The target was an FG-GAP repeat protein from Bacteroidota, possibly a single domain of it.

Target sequence: MRKESVKSLILLFFTFFSIGLTHFSCKDTSDIVETKDGIYQLSSITDTLHYLQIKTDSTFDQWELPYPIYQFQVGDIDNNGIQDLMVGVIKTTRFDRLFSKRLFIFQNYQGCVRPLWLGSRLSNPLIDFKFVNVHEGARIWSVELDKDDTYQVVEYKWHSFGLDYTKHIKKEIPLKEAYKFLNR

Starting minibinder sequence: MSEELKKKIEKFIEEHLEEGVTENQIGLDMIEAARFSRDLDLDEFSEVLVEFAKTPEMKKMAEEFIENRQ

Structure prediction before any mutation:
Amino acid sequence: MRKESVKSLILLFFTFFSIGLTHFSCKDTSDIVETKDGIYQLSSITDTLHYLQIKTDSTFDQWELPYPIYQFQVGDIDNNGIQDLMVGVIKTTRFDRLFSKRLFIFQNYQGCVRPLWLGSRLSNPLIDFKFVNVHEGARIWSVELDKDDTYQVVEYKWHSFGLDYTKHIKKEIPLKEAYKFLNR
Amino acid sequence: MSEELKKKIEKFIEEHLEEGVTENQIGLDMIEAARFSRDLDLDEFSEVLVEFAKTPEMKKMAEEFIENRQ
């Protein structure tokens, strides 16, 4: 009878570990994007350690992001015909806590993950962003802090070596209203 | 080239250096960021690019970029 009890405990323990491992290693399908030029993936190891990955038929490359991530977008922001990777990172310095959210842009260069823009600031402190295709071309819409506990939605476009402000879409609105623009 | 564009290029370089990107890789990143730019002064840009094209491979890539833009 004790052999049966030990087998039952081992099976229960093994089953419990298997379920735990499966849930702990959960894959978020929103973090995998298939493109003509490769499979892009944001792999989370911990809440503060991620890898931005590109896999092609013949190559694999990754970039270490030792930061919390709040956003991941894919789109051809520089209009070169190859999808880019836009990552929202939380990175702070001792003197710049109001600008801790940053927008990093990486490119797929022949299967390699290469930085395209490692932005330090936008117009105002960044809350969140989205890649959008408007009639005139590729854009980034950002939700940024505005005055008096309000928010703004700002449009940017790529020009040469960075993002350029194009226009305010909205000013002085509540956060909930600002996020409606990002949920398009 | 315009002072605005010069400042953008300088900021681009500083941001890459802050993240630990090597000089050789900064040269590659600059070429890719400039690929479709029409407002570069090629003489001025090539002078900046030379600072990052220290290897024969990077020099060749820089030369090809300049030739393809002329």

All structures and changes in binding reported here were predicted by computation, and none was measured.

## Round 1

Ala33Gln: a better binder than the starting design, by prediction. Ala33, in the binder's second helix, had only rested against target Phe161. Glutamine kept that contact, reached target Leu116 and hydrogen-bonded to its backbone. The gain probably came from a side chain long enough to lie along both hydrophobic residues while pairing its amide with the main chain. Elsewhere, binder Glu15 gained a hydrogen bond to target Trp117, and binder Asp29 lost contact with target Pro115. This variant became the reference, the design on which later edits were made and against which they were compared.

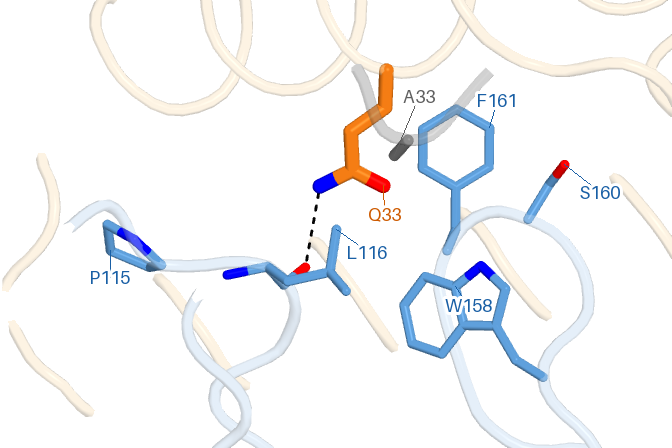
Ala33Gln near target Leu116 and Phe161, with the old side chain in gray, the new one in orange and target residues in blue. The close-ups each come from a single predicted structure, whose polar contacts are dashed; the text counts only contacts that most of the models share.

## Round 2

When Glu19Leu was made, predicted binding went down. Glu19, in the binder's first helix, had formed a salt bridge with target Lys91 and lain against target Phe104 and Leu118. The variant could not be placed reliably on the target, so its contacts were unknown. Leucine might have suited the hydrophobic neighbors, but it could not pair with the lysine, a plausible cause of the decline. Glu19 was retained.

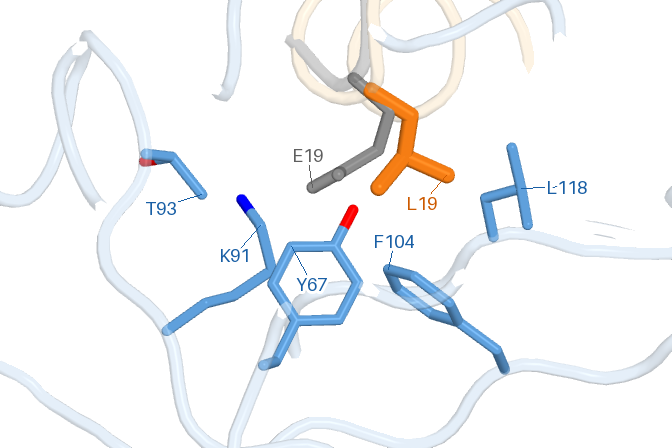
Glu19Leu, overlaid on the earlier design's pose, with target Lys91, Phe104 and Leu118.

## Round 3

The effect of Leu5Val + Glu19His on computed binding was strongly negative. In the reference, binder Leu5 lay against target Phe161 from the first helix, and binder Glu19 paired with target Lys91. No dependable binding mode emerged for the variant. Valine has less reach than leucine, and histidine, like leucine in round 2, lacks the negative charge. Either could have contributed, and both edits were discarded.

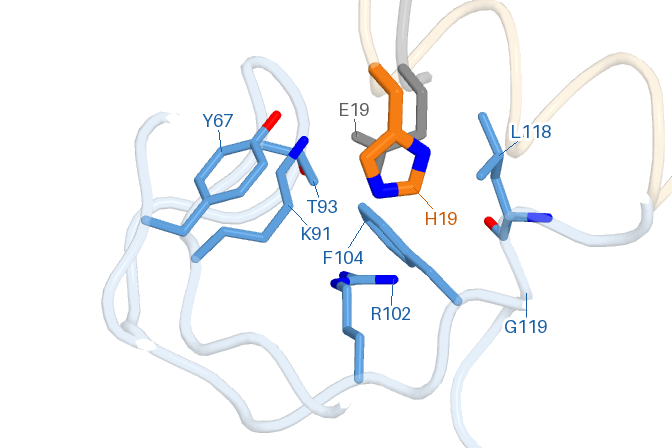
Glu19His with target Lys91, Arg102, Phe104 and Leu118.

## Round 4

With Gln33Arg, the binder's predicted affinity fell. Binder Gln33 had fitted against target Leu116 and Phe161, bonding to the Leu116 backbone, whereas the arginine variant's position on the target was uncertain. Arginine can also donate hydrogen bonds, but its extra length and charge may have been hard to accommodate beside these hydrophobic residues. The reference kept Gln33.

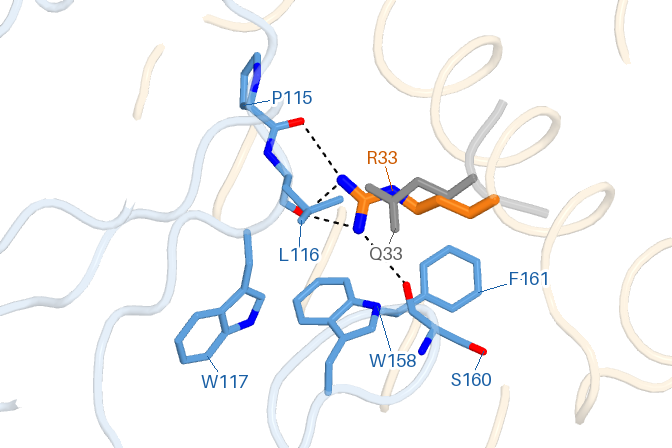
Gln33Arg with target Leu116, Trp117 and Phe161.

## Round 5

His16Gly: essentially no change in predicted binding. His16, in the binder's first helix, had touched target Trp117 and Leu118 and hydrogen-bonded to the Leu118 backbone. Glycine made no persistent contact, and the binder shifted. Binder Glu15 exchanged its bond to target Trp117 for contacts with target Arg121, binder Phe12 reached target Gly119, and binder Lys8 lost hydrogen bonds to target His159 and Ser160. The new contacts may have offset the losses. The edit was not adopted.

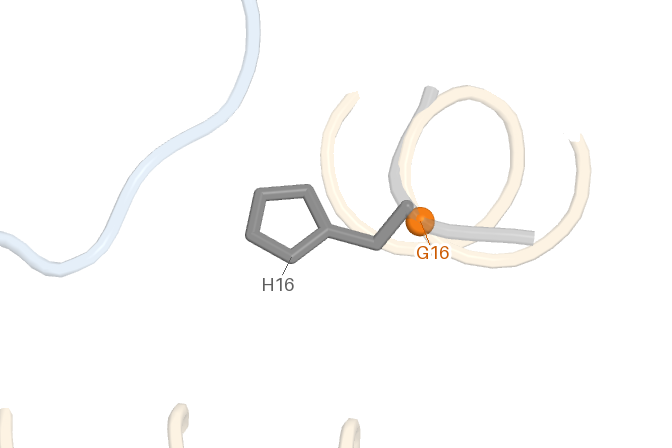
His16Gly, with the old binder overlaid on the new pose and no target residue near enough to be drawn.

## Round 6

Once Asp29Phe was introduced, modelled binding went up sharply. Asp29, in the binder's second helix, had formed a salt bridge with target Arg114. Phenylalanine instead lay against target Trp63, Pro115 and Arg114. Tryptophan, proline and the stem of arginine all offer nonpolar surface, and covering it was apparently worth more than the exposed charge pair. In addition, binder Glu32 settled against target Arg114, and binder Gln33 bonded to the backbone of target Phe161. This variant became the reference.

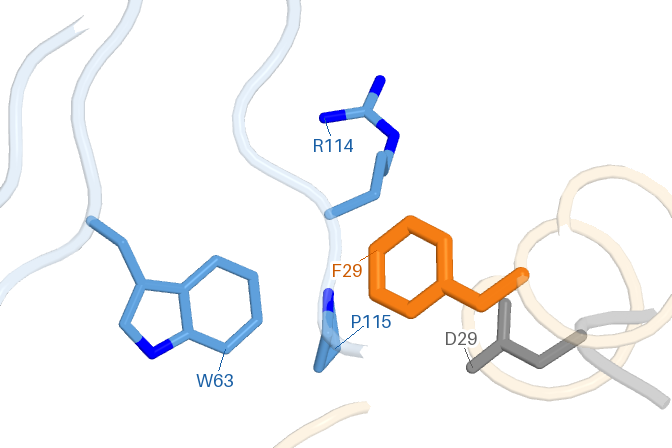
Asp29Phe with target Trp63, Arg114 and Pro115.

## Round 7

Glu32Arg had a large negative effect on predicted binding. Glu32, in the binder's second helix, had lain against target Tyr109 and formed a salt bridge with target Arg114. Arginine found hydrogen bonds to target Gln107 and the Pro115 backbone, but remained against Arg114. Replacing an attractive charge pair with like charges probably outweighed those bonds. Binder Phe29 also lost contact with target Trp63. Glu32 was retained.

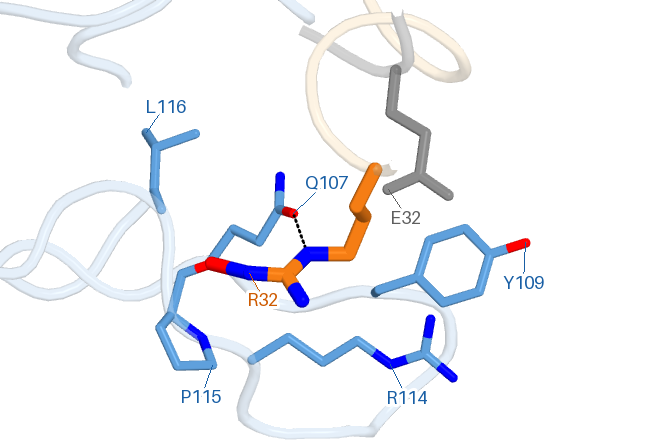
Glu32Arg with target Gln107, Tyr109, Arg114 and Pro115.

## Round 8

The binder was modified through Glu32Phe + Phe36Asn, and its computed affinity fell steeply. Binder Phe32 still touched target Tyr109 and Arg114, but without the salt bridge. One helical turn along, binder Phe36 had contacted target Ile82 and Tyr109; asparagine kept Tyr109, gave up Ile82 and hydrogen-bonded to target Gln107. Loss of the salt bridge, shared with round 7, was a likely contributor, although the two edits could not be separated. Neither was kept.

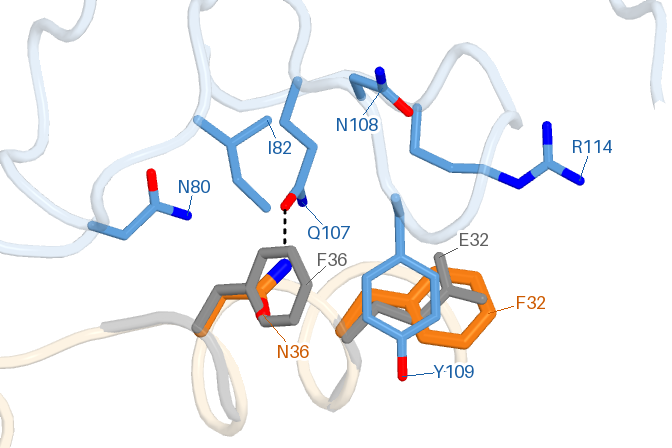
Glu32Phe + Phe36Asn with target Ile82, Gln107, Tyr109 and Arg114.

## Round 9

Phe12Met + Arg38Leu: a much worse binder in the prediction. Phe12, in the binder's first helix, had rested on target Phe161. Arg38, in the loop after the binder's second helix, had touched target Asn80 and bonded to the backbone of target Asn79. The variant gave no trustworthy model of the complex. Methionine lacks a flat aromatic face and the leucine side chain cannot hydrogen-bond, so either loss could have mattered. The reference was unchanged.

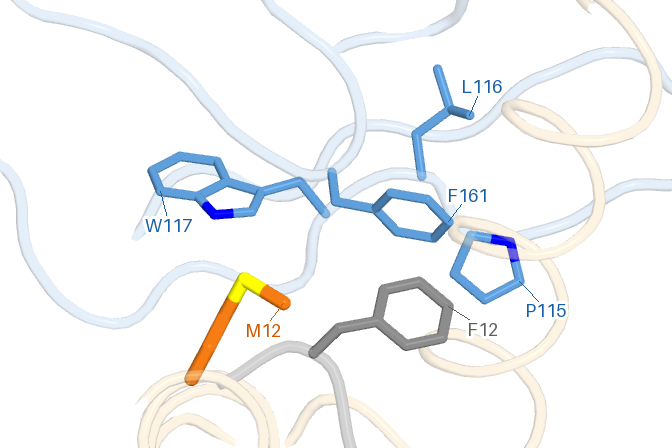
Phe12Met, overlaid on the earlier design's pose, with target Trp117 and Phe161.

## Round 10

When His16Lys + Gln33Ala was made, predicted binding dropped markedly. Binder His16 had contacted target Pro115 and Leu118, while binder Gln33 had lain against target Leu116 and Phe161 and bonded to the backbone of each. How the variant would sit was unresolved. Undoing the edit from round 1 probably contributed. Glycine had been tolerated at binder position 16, but that did not establish that a charged lysine would be. Both edits were dropped.

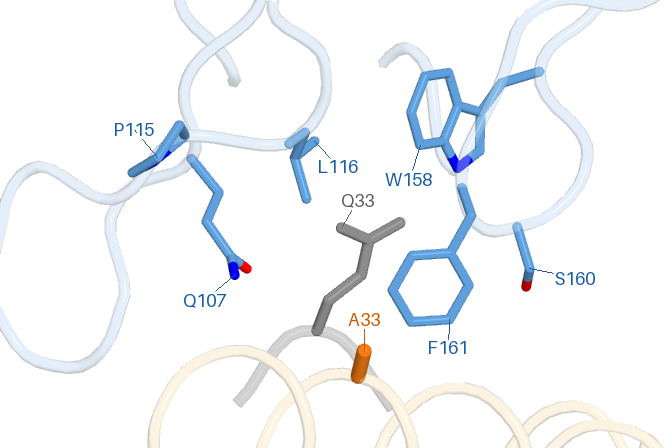
Gln33Ala, overlaid on the earlier design's pose, with target Leu116 and Phe161.

## Round 11

The effect of Ser37Pro on modelled binding was negative. Ser37, in the loop following the binder's second helix, had hydrogen-bonded to target Ser160, whereas proline made no lasting contact. Proline has neither a hydroxyl nor a backbone NH, and it restricts the chain, so the lost bond or a stiffer loop could explain the result. Ser37 was retained.

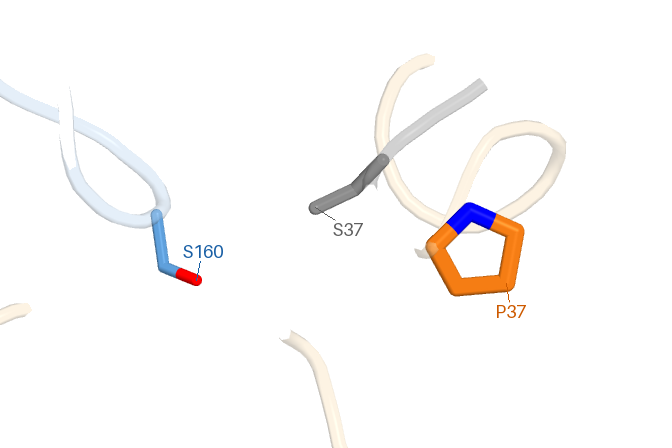
Ser37Pro with target Ser160.

## Round 12

With Asp39Lys, expected affinity fell substantially. Asp39, in the same binder loop, had touched target His159 and hydrogen-bonded to both the side chain and the backbone of target Ser160. The variant could not be positioned with any certainty. A short carboxylate accepts hydrogen bonds at close range, a role that a long, positively charged donor was unlikely to fill. The edit was not carried forward.

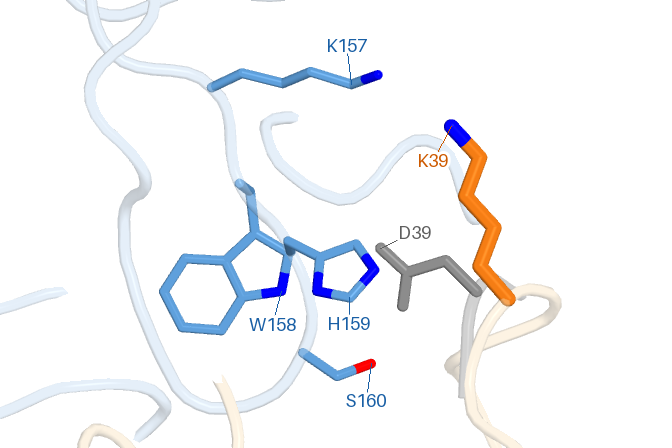
Asp39Lys, overlaid on the earlier design's pose, with target Lys157, His159 and Ser160.

## Round 13

Lys8Arg + Phe36Gln: a predicted improvement in binding. In the binder's first helix, Arg8 preserved the lysine's salt bridge with target Asp164 and its hydrogen bonds to target His159, but lay against His159 instead of target Phe161 and Gly162. Binder Gln36 kept the contact with target Tyr109 and traded target Ile82 for a hydrogen bond to target Asn80. The broad guanidinium group and the new amide both plausibly suited these polar surroundings, but neither edit was tested alone. The double variant became the reference.

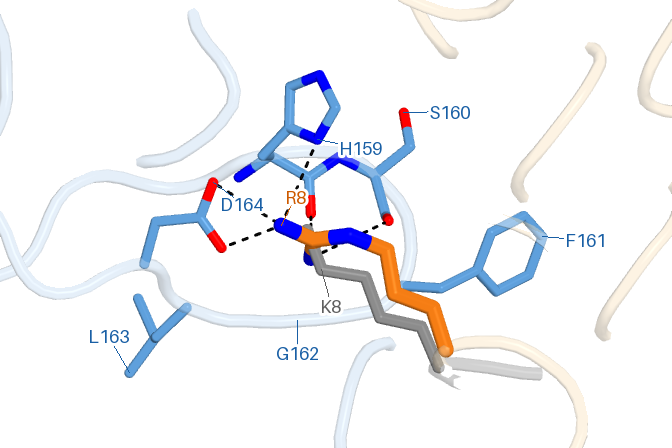
Lys8Arg with target His159, Phe161, Gly162 and Asp164.

## Round 14

When Phe29Ile was made, computed binding went up. Binder Phe29 had spanned target Trp63, Arg114 and Pro115, whereas isoleucine touched only Pro115, so the local contacts did not explain the gain. Elsewhere, binder Phe12, Glu15 and His16 all gained contacts with target Trp117, although Glu15 left target Leu118 and His16 left Pro115. The smaller hydrophobic residue may have let the first helix settle more favorably. This variant became the reference.

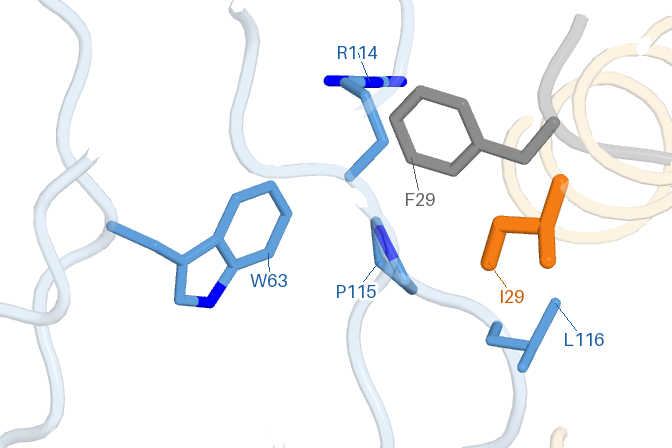
Phe29Ile with target Trp63, Arg114 and Pro115.

## Round 15

The predicted effect of Arg8Ile on binding was strongly negative. Binder Arg8 had hydrogen-bonded to target His159 and the Ser160 backbone and formed a salt bridge with target Asp164. Isoleucine could do none of this and only grazed target Phe161. The binder shifted, and its Leu5, Glu15 and His16 lost interactions with target Phe161, Trp117 and the Leu118 backbone, respectively. A long, positive side chain here appeared to anchor the first helix. Arg8 was retained.

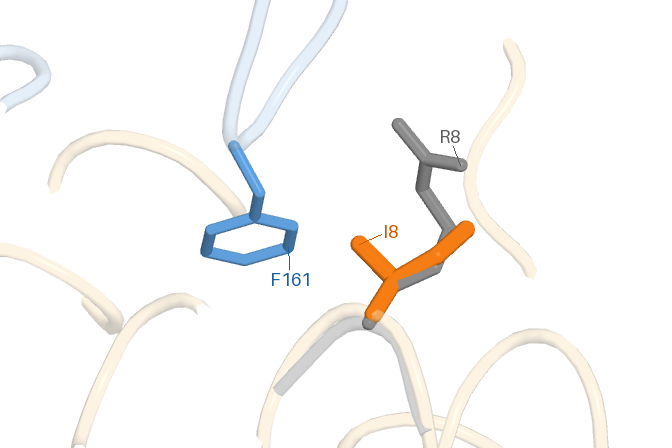
Arg8Ile, with the old binder overlaid on the new pose, beside target Phe161.

## Final design

The best design overall was that of round 14, which differed from the start by Lys8Arg + Asp29Ile + Ala33Gln + Phe36Gln. It was predicted to bind far better than the starting design, and its interface was modelled with confidence.

Final sequence: MSEELKKRIEKFIEEHLEEGVTENQIGLIMIEQARQSRDLDLDEFSEVLVEFAKTPEMKKMAEEFIENRQ

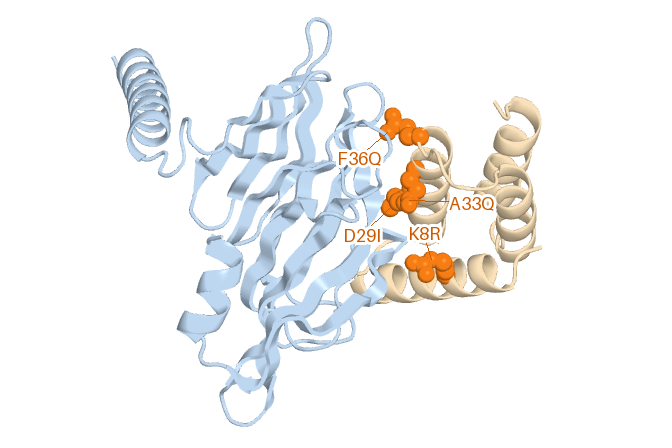
The final complex, with the target in pale blue, the binder in pale orange and side chains that differ from the start as orange spheres.

## What the predictions favored

The modelled interface centered on target Phe161, surrounded by the hydrophobic binder residues Leu5, Ile9, Phe12, Met30, Leu40 and Phe45, although none of these was varied alone. Beside this cluster, the predictions favored glutamine over alanine or arginine at binder position 33, where it reached the backbone of target Leu116. Position 29 did best with a hydrophobic side chain on target Pro115, isoleucine ahead of phenylalanine.

Around this core, complementary charges were favored: arginine or lysine at binder position 8 for target Asp164, Glu19 for target Lys91 and Arg102, and Glu32 for target Arg114. Glutamine suited binder position 36, near target Asn80, Gln107 and Tyr109, though it arrived together with Arg8. Binder His16 could give way to glycine at little predicted cost.

The predictions argued against removing or reversing the charge at binder positions 8, 19 and 32. They also disfavored proline at 37 and lysine at 39, where serine and aspartate had bonded to target Ser160 in earlier models, although those bonds were not seen in the final one.